User: A histidine on a helix sits among the exposed hydrophobic side chains of my target, a DUF982 domain-containing protein from Rhizobium. The binder is a nanobody, numbered sequentially along its chain.

Target: MNWHRSDNFAPLILVFHGQQKYRQIRSLRQMAEVLIAAWPSFDGEEYLTAAKICLDAHLGTCSVNEARIALIRAAAEANIPVITVVPAICDEQSSIVEGGASLVKGVHSA

Starting nanobody: EVQLQASGGGFVQPGGSLRLSCAASGATDDFYLSGWFRQAPGKEREFVSAIFPARRDLHYYADSVKGRFTISRDNSKNTVYLQMNSLRAEDTATYYCAWDSFFSSGGGFDYWGQGTQVTVSS

Modelled complex:
């Protein structure tokens, strides 16, 4: 099923347990998966907010970018490092930066 | 594949209570987002409540029902409940249960029940 990618947002990489486990998160589904199955606790204020905003975005009552921001805050609360990916070039297929050779970290950290 | 049967609606006086049930058949695991929506005549369908399936179920409510409605799940029966207390005339609507394979679908809910009528009047 190739529906509109309404649930996608700019990618994040969450680094669970230091460098042993990377999770790339680019959609509400992937966000829900880590909140359900991988989070170290379920009682943090930012965690509970992120789960709520993930639901709200799934229902269409807030933007997926709001959910992405909420996930970053929950990761900070849980001491999970987050790597944000910044596009390196302007065209559609070349604007996504993945892998070590083309990743530009820290540029325009927003 | 997943089929939902909602029940428990009826007529009740203001201040009264009802308990809605949503039984699922054809479900194969515990990773469904489950929820309740309602639609009054002439209005758009609105969110009422949902369970986000974490290690402990996380329960969410629309502001209009918070404190009066309680969502719950029976782990052994694939059934989700909505306990509705302190009912008001504005709660009158057709109530729909919905389940979603959140990990396998896009936005919205994939599976919907038939709906059950709740009418609150003197």
């Amino acid at each position: 099923m190739n529906w509109h990618r309404s649930d996608n947002f700019a990618p994040l990489i969450l680094v669970f347990h230091g460098q042993q486990k990377y999770r790339q998160i680019r959609s509400l589904r992937q966000m829900a998966e880590v909140l359900i199955a991988a989070w170290p606790s379920f009682d943090g204020e930012e965690y509970l907010t992120a789960a709520k905003i993930c639901l709200d975005a799934h229902l269409g009552t807030c933007s997926v970018n709001e959910a992405r921001i909420a996930l970053i805050r929950a990761a900070a609360e849980a001491n999970i490092p987050v790597i944000t990916v910044v596009p390196a070039i302007c065209d559609e297929q070349s604007s996504i930066v993945e892998g070590g050779a083309s990743l530009v970290k820290g540029v325009h950290s927003a | 594949e997943v089929q939902l049967q909602a029940s428990g609606g009826g007529f009740v006086q203001p201040g009264g209570s009802l308990r809605l049930s949503c039984a699922a058949s054809g479900a194969t695991d515990d990773f469904y987002l489950s929820g309740w929506f309602r639609q009054a005549p002439g209005k758009e369908r609105e969110f009422v409540s949902a369970i986000f399936p974490a290690r402990r179920d996380l329960h969410y409510y629309a502001d209009s029902v918070k404190g009066r409605f309680t969502i719950s799940r029976d782990n052994s029966k694939n059934t989700v409940y909505l306990q509705m207390n302190s009912l008001r005339a504005e709660d009158t609507a057709t109530y729909y249960c919905a389940w979603d394979s959140f990990f396998s679908s896009g936005g919205g809910f994939d599976y919907w029940g038939q709906g059950t009528q709740v009418t609150v009047s003197s």

How do they meet?

Reply: Every structure and outcome here is computed, and none is measured. That histidine, target H58, hydrogen-bonds to D100 and the G108 backbone in the binder's CDR3. Binder L33 and framework residues F37, F47 and Y60 cover target L55 and L59, while CDR2 lies against target I36, Y47 and L48. This is the working design against which variants are compared.

User: What about P53T with F102Y? In CDR2, P53 rests on target I36; in CDR3, F102 rests on target A32.

Reply: Predicted binding is reduced. No reliable pose emerges, so new contacts are unknown. Both mutations add a hydroxyl at a nonpolar contact, which may be costly.

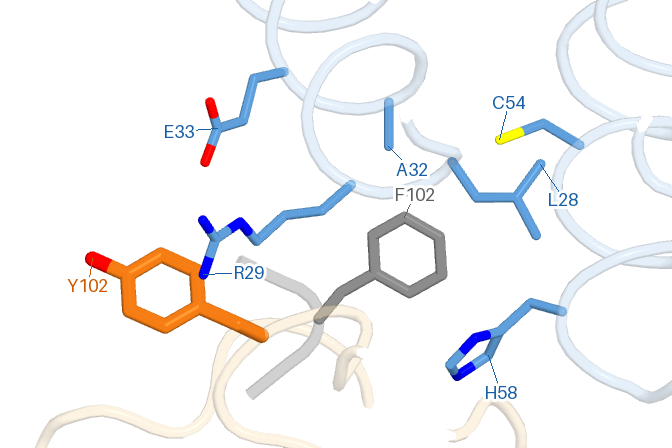
F102Y near target A32 and H58, with the old side chain gray, the new one orange and target residues blue. Only one of the repeated predictions is pictured each time, with dashes for its possible hydrogen bonds; the text goes by what most predictions agree on, which may be fewer bonds.

User: Next is L33A, S101R and S105R. L33, in CDR1, touches target L55; neither CDR3 serine has a steady partner.

Reply: The model finds this variant less likely to bind and cannot place it confidently. Alanine may leave L55 uncovered, though the arginines could also matter.

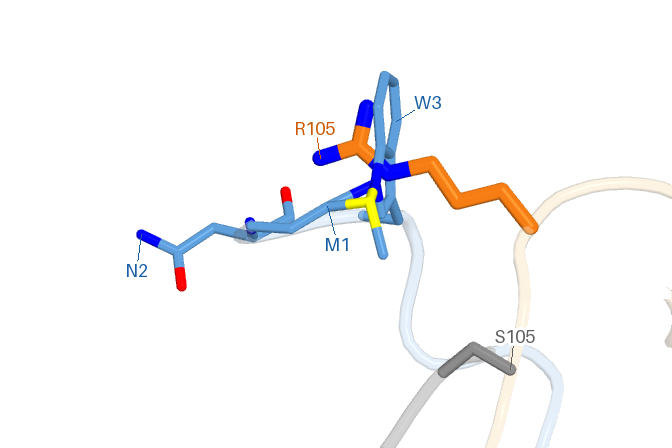
S105R overlaid on the earlier pose, near target M1, N2 and W3.

User: And L58N with G108P? Binder L58 meets target Y47 and L48, and the G108 backbone bonds to target H58.

Reply: The pair is predicted to be deleterious, with no dependable pose. Asparagine probably suits that hydrophobic patch poorly, and proline restricts the backbone and lacks its amide hydrogen.

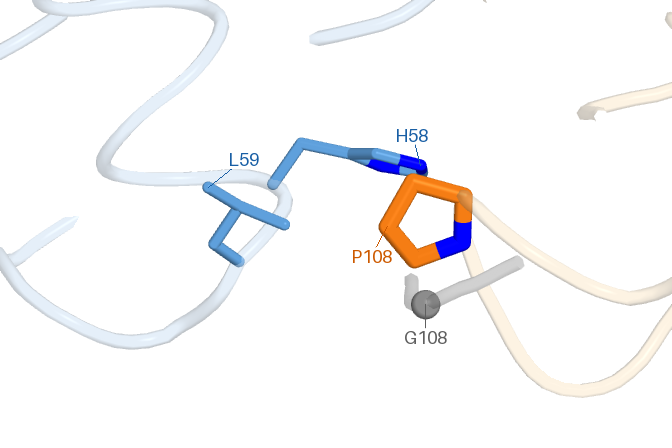
G108P overlaid on the earlier pose, beside target H58 and L59.

User: F102V with S105M changes the ring on target A32 and an unpartnered serine. What happens?

Reply: Predicted binding falls, and the placement is uncertain. Valine is hydrophobic but may be too short to replace the ring.

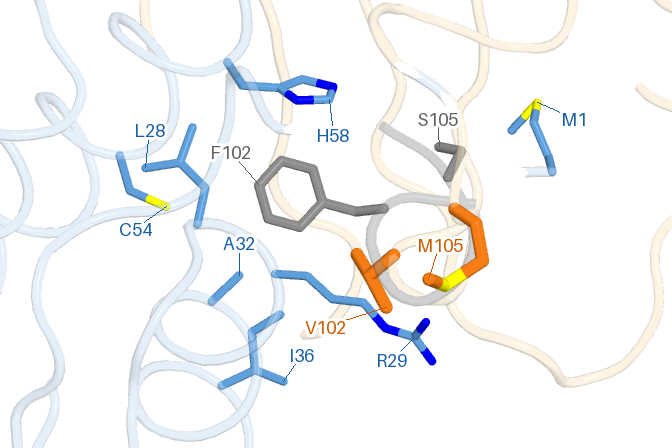
F102V and S105M overlaid on the earlier pose, with target M1, A32 and H58.

User: What if F102S accompanies D100E, altering the contacts with target A32 and H58 respectively?

Reply: Binding is less likely, by the model, which settles on no pose. Serine gives up the ring, while glutamate's extra carbon could misplace the hydrogen-bonding carboxylate.

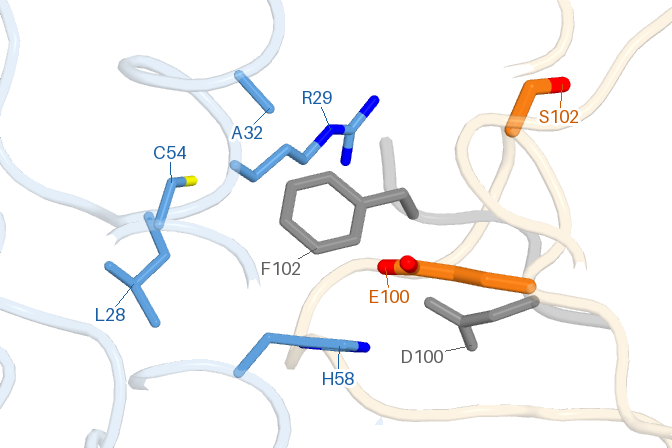
F102S and D100E overlaid on the earlier pose, near target A32 and H58.

User: Consider Y32F, L33A and P53W. Binder Y32, in CDR1, has no steady contact; L33 and P53 touch target L55 and I36.

Reply: This is predicted to be deleterious, without a trustworthy structure. Both variants containing L33A lose, hinting that the leucine matters, but tryptophan could also crowd CDR2.

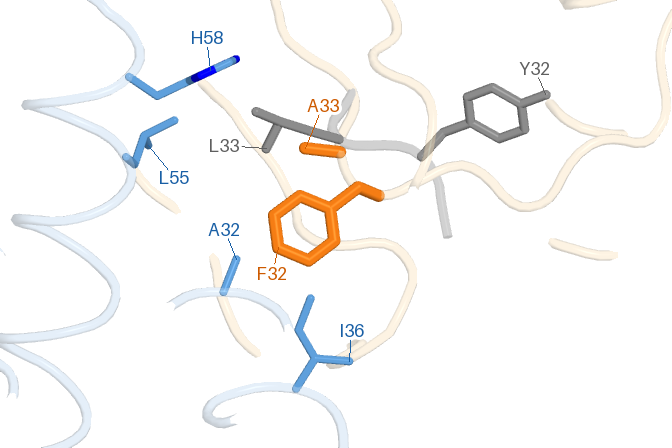
Y32F and L33A overlaid on the earlier pose, near target I36 and L55.

User: How about R56Y, F103L and G106L? R56 leans on target F42. F103 lies against target R29, A32 and E33, its backbone bonding to R29. G106 grazes target M1, D7 and H58.

Reply: Predicted binding is reduced, and no clear pose forms. A bulky leucine replacing glycine might strain CDR3, but the three effects cannot be separated.

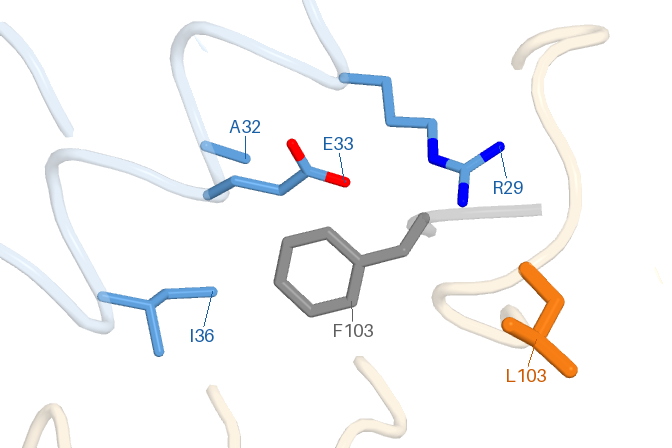
F103L overlaid on the earlier pose, beside target R29, A32 and E33.

User: Take R55H with F102R. Binder R55 hydrogen-bonds to the backbone of target W39 and P40; F102 sits on target A32.

Reply: The model rates binding as less likely, with placement unresolved. Histidine may not reach that backbone, and arginine brings positive charge close to target R29.

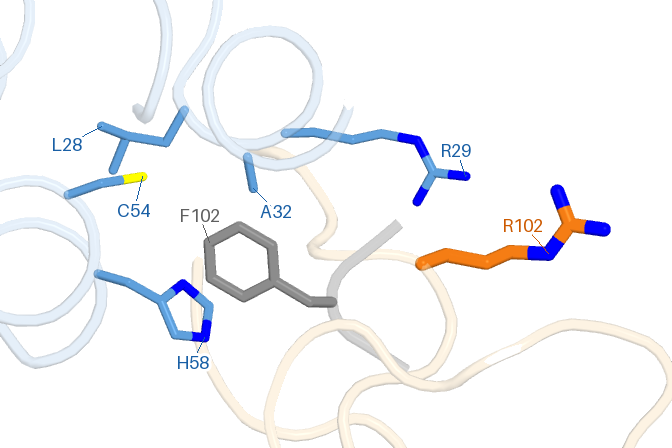
F102R near target L28, R29 and A32.

User: What of L58W and D100E, at the contacts with target Y47 and L48, and with target H58?

Reply: Together they are predicted to be deleterious, leaving no credible pose. Tryptophan may be too large, and the longer acid is again a suspect.

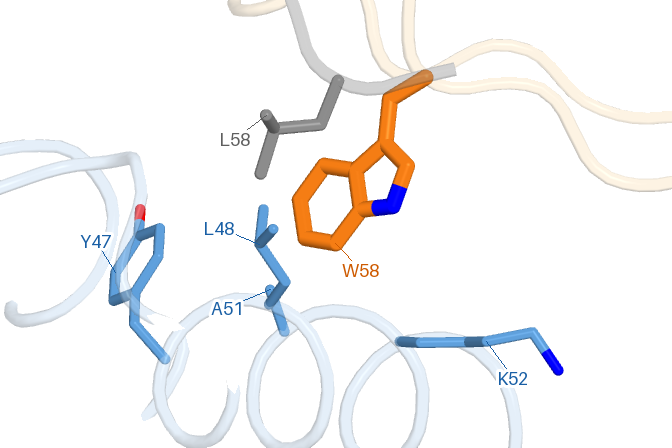
L58W among target Y47, L48, A51 and K52.

User: Suppose F103L is paired with S104E. F103 covers target R29, A32 and E33, while S104 only brushes R29.

Reply: Predicted binding drops, and the pose is unreliable. Leucine may lose some of the ring's packing, and an acid at 104 evidently does not compensate.

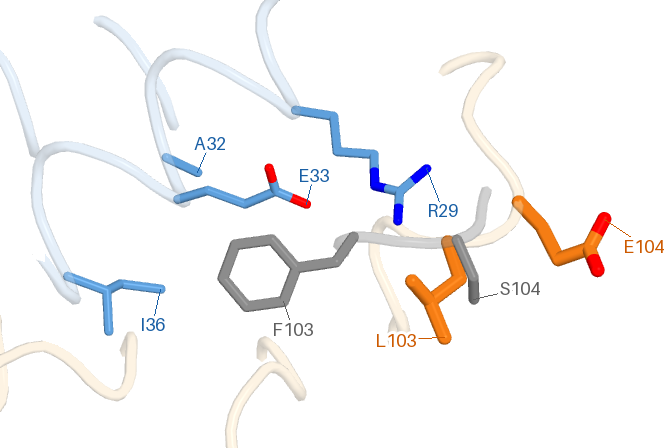
F103L and S104E near target R29, A32 and E33.

User: And A54F with R55Y? Binder A54 just reaches target I36 and Y47; R55 bonds to the target's backbone.

Reply: This variant is less likely to bind, by the model, and lacks a convincing pose. Two adjacent rings may overfill this part of CDR2.

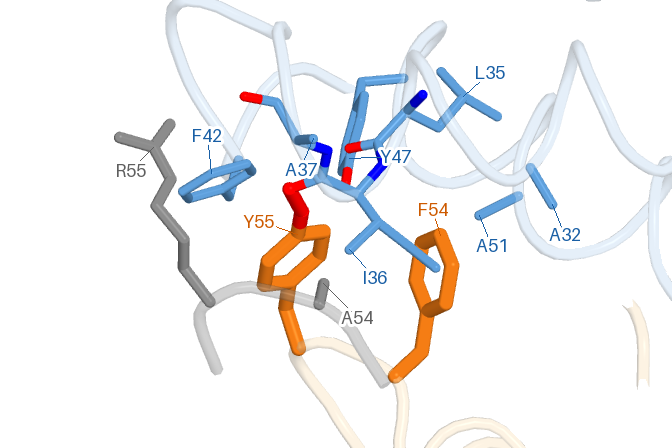
A54F and R55Y near target I36, F42 and Y47.

User: Next come D30G, P53T and A54I. D30, in CDR1, has no steady partner; P53 touches target I36, and A54 skims target I36 and Y47.

Reply: Predicted binding is reduced, with no firm placement. Exchanging proline and alanine for two branched residues could reshape the CDR2 turn.

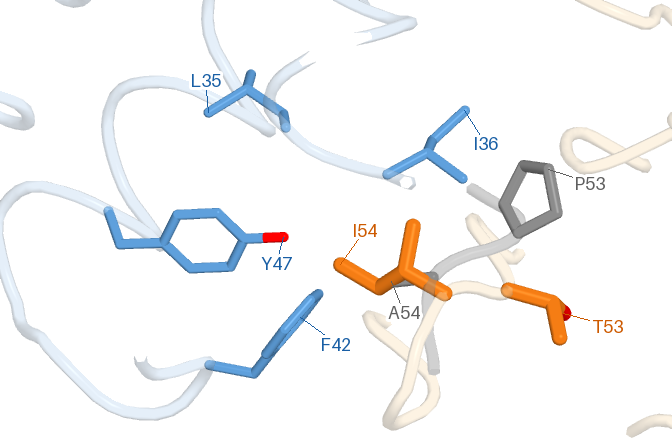
A54I and P53T near target I36, F42 and Y47.

User: A54Y and G106I change residues with only glancing contacts, to target I36 and Y47 and to target M1, D7 and H58. Does that help?

Reply: The combination is predicted to be deleterious. No secure pose shows why, though either position may lack room for bulk.

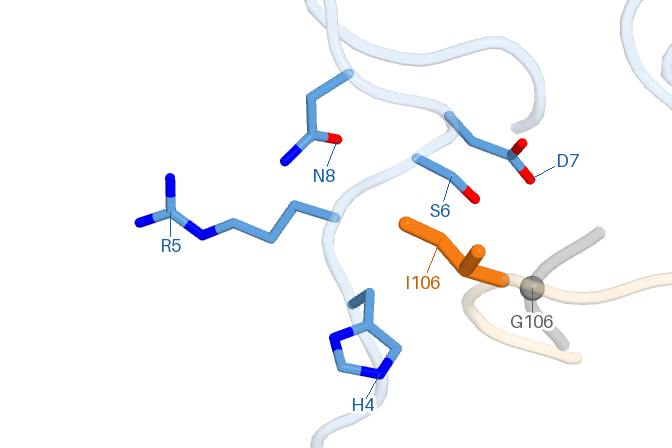
G106I overlaid on the earlier pose, near target H4, R5 and D7.

User: What about A54L with L58M? Both border target Y47, A54 lightly and L58 closely.

Reply: Binding becomes less likely in the model, and the pose is doubtful. Every enlargement of A54 has lost, suggesting tight space, though none comes alone.

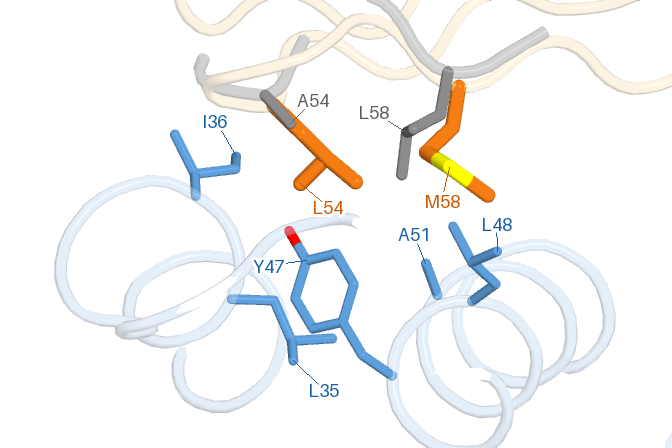
L58M and A54L near target I36, Y47 and L48.

User: How do P53R, L58F and S105R fare? P53 touches target I36, L58 touches target Y47 and L48, and S105 has no steady partner.

Reply: Predicted binding declines, without a usable pose. Arginine may suit I36 poorly, and the patch at Y47 may prefer leucine's shape.

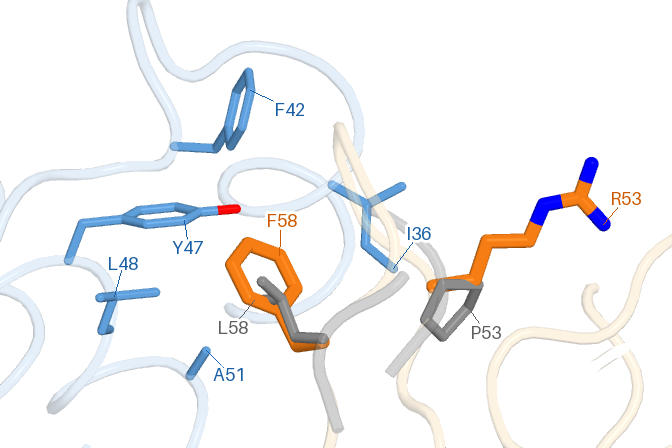
L58F and P53R overlaid on the earlier pose, near target I36, Y47 and L48.

User: And R56P, S101R and F103E? R56 rests on target F42, S101 has no steady contact, and F103 covers target R29, A32 and E33.

Reply: Predicted binding is improved, so this becomes the working design. E103 forms a salt bridge with target R29, R101 grazes that arginine, and P56 has no steady contact.

Elsewhere, binder R55, L58 and D100 gain packing against target I36, A51 and H58 respectively. Binder F52 leaves target A32, P53 leaves target I36, and Y60 loses its hydrogen bond to the target K52 backbone.

Charge pairing is a plausible reason, since glutamate offers R29 something neither phenylalanine nor leucine can. Still, no mutation is isolated. S101R also occurs in a losing variant, so its value is unclear.

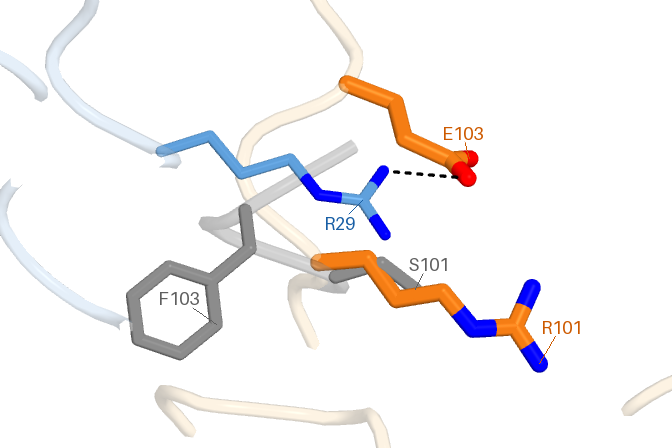
F103E and S101R beside target R29, with the old binder overlaid on the new pose.

User: On that design, what about Y32L with G106S? Binder Y32 now lies against target E33 and I36, and G106 skims target R5 and D7.

Reply: The pair is predicted to be strongly beneficial and is carried forward. L32 keeps both contacts, and S106 lightly touches target H4. The binder's D30 backbone gains a hydrogen bond to target R29, while binder A50 and D100 lose their packing on target L55 and H58.

The smaller leucine may let CDR1 settle closer, and serine may fit where leucine or isoleucine would crowd. These modest contact changes do not fully explain so large a gain.

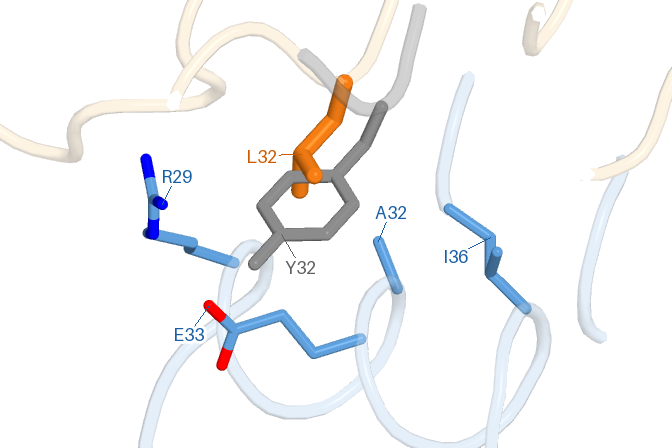
Y32L near target R29, E33 and I36.

User: Which design is best overall?

Reply: The one carrying Y32L, R56P, S101R, F103E and G106S. It is far more likely to bind than the start, by the model, although confidence in its interface is moderate.

Its sequence: EVQLQASGGGFVQPGGSLRLSCAASGATDDFLLSGWFRQAPGKEREFVSAIFPARPDLHYYADSVKGRFTISRDNSKNTVYLQMNSLRAEDTATYYCAWDRFESSSGGFDYWGQGTQVTVSS

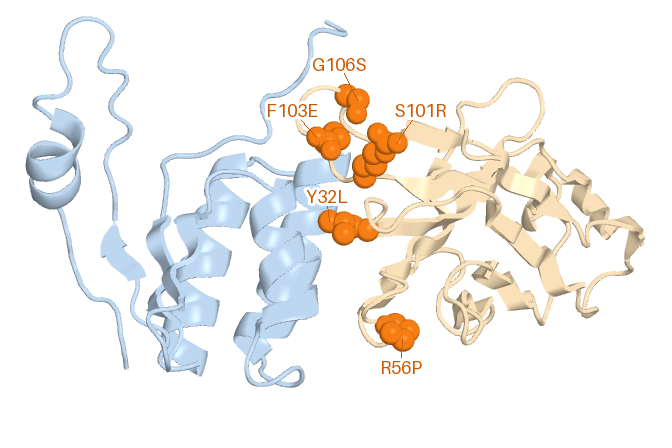
The final complex, with the target pale blue, the binder pale orange and side chains that differ from the start as orange spheres.

User: What does this target want from a binder?

Reply: The predictions favor hydrophobic cover for its helices, with polar partners for two residues. Target R29 takes an acid at binder 103, plus backbone hydrogen bonds from D30 and R101. Target H58 pairs with the short acid D100 and the G108 backbone.

Between them, binder F102 fits against target L28, R29, A32, C54 and H58, and every variant replacing it loses. Target I36 is covered by binder L32, F52 and R55; target L55 by binder L33 and Y60; target L59 by binder F47 and F109; and target Y47 and A51 by binder L58.

The predictions favor keeping binder P53 and L58 and small residues at 54 and 106, and avoiding alanine at 33, glutamate at 100 and proline at 108. Because mutations always come in groups, these preferences remain inferences.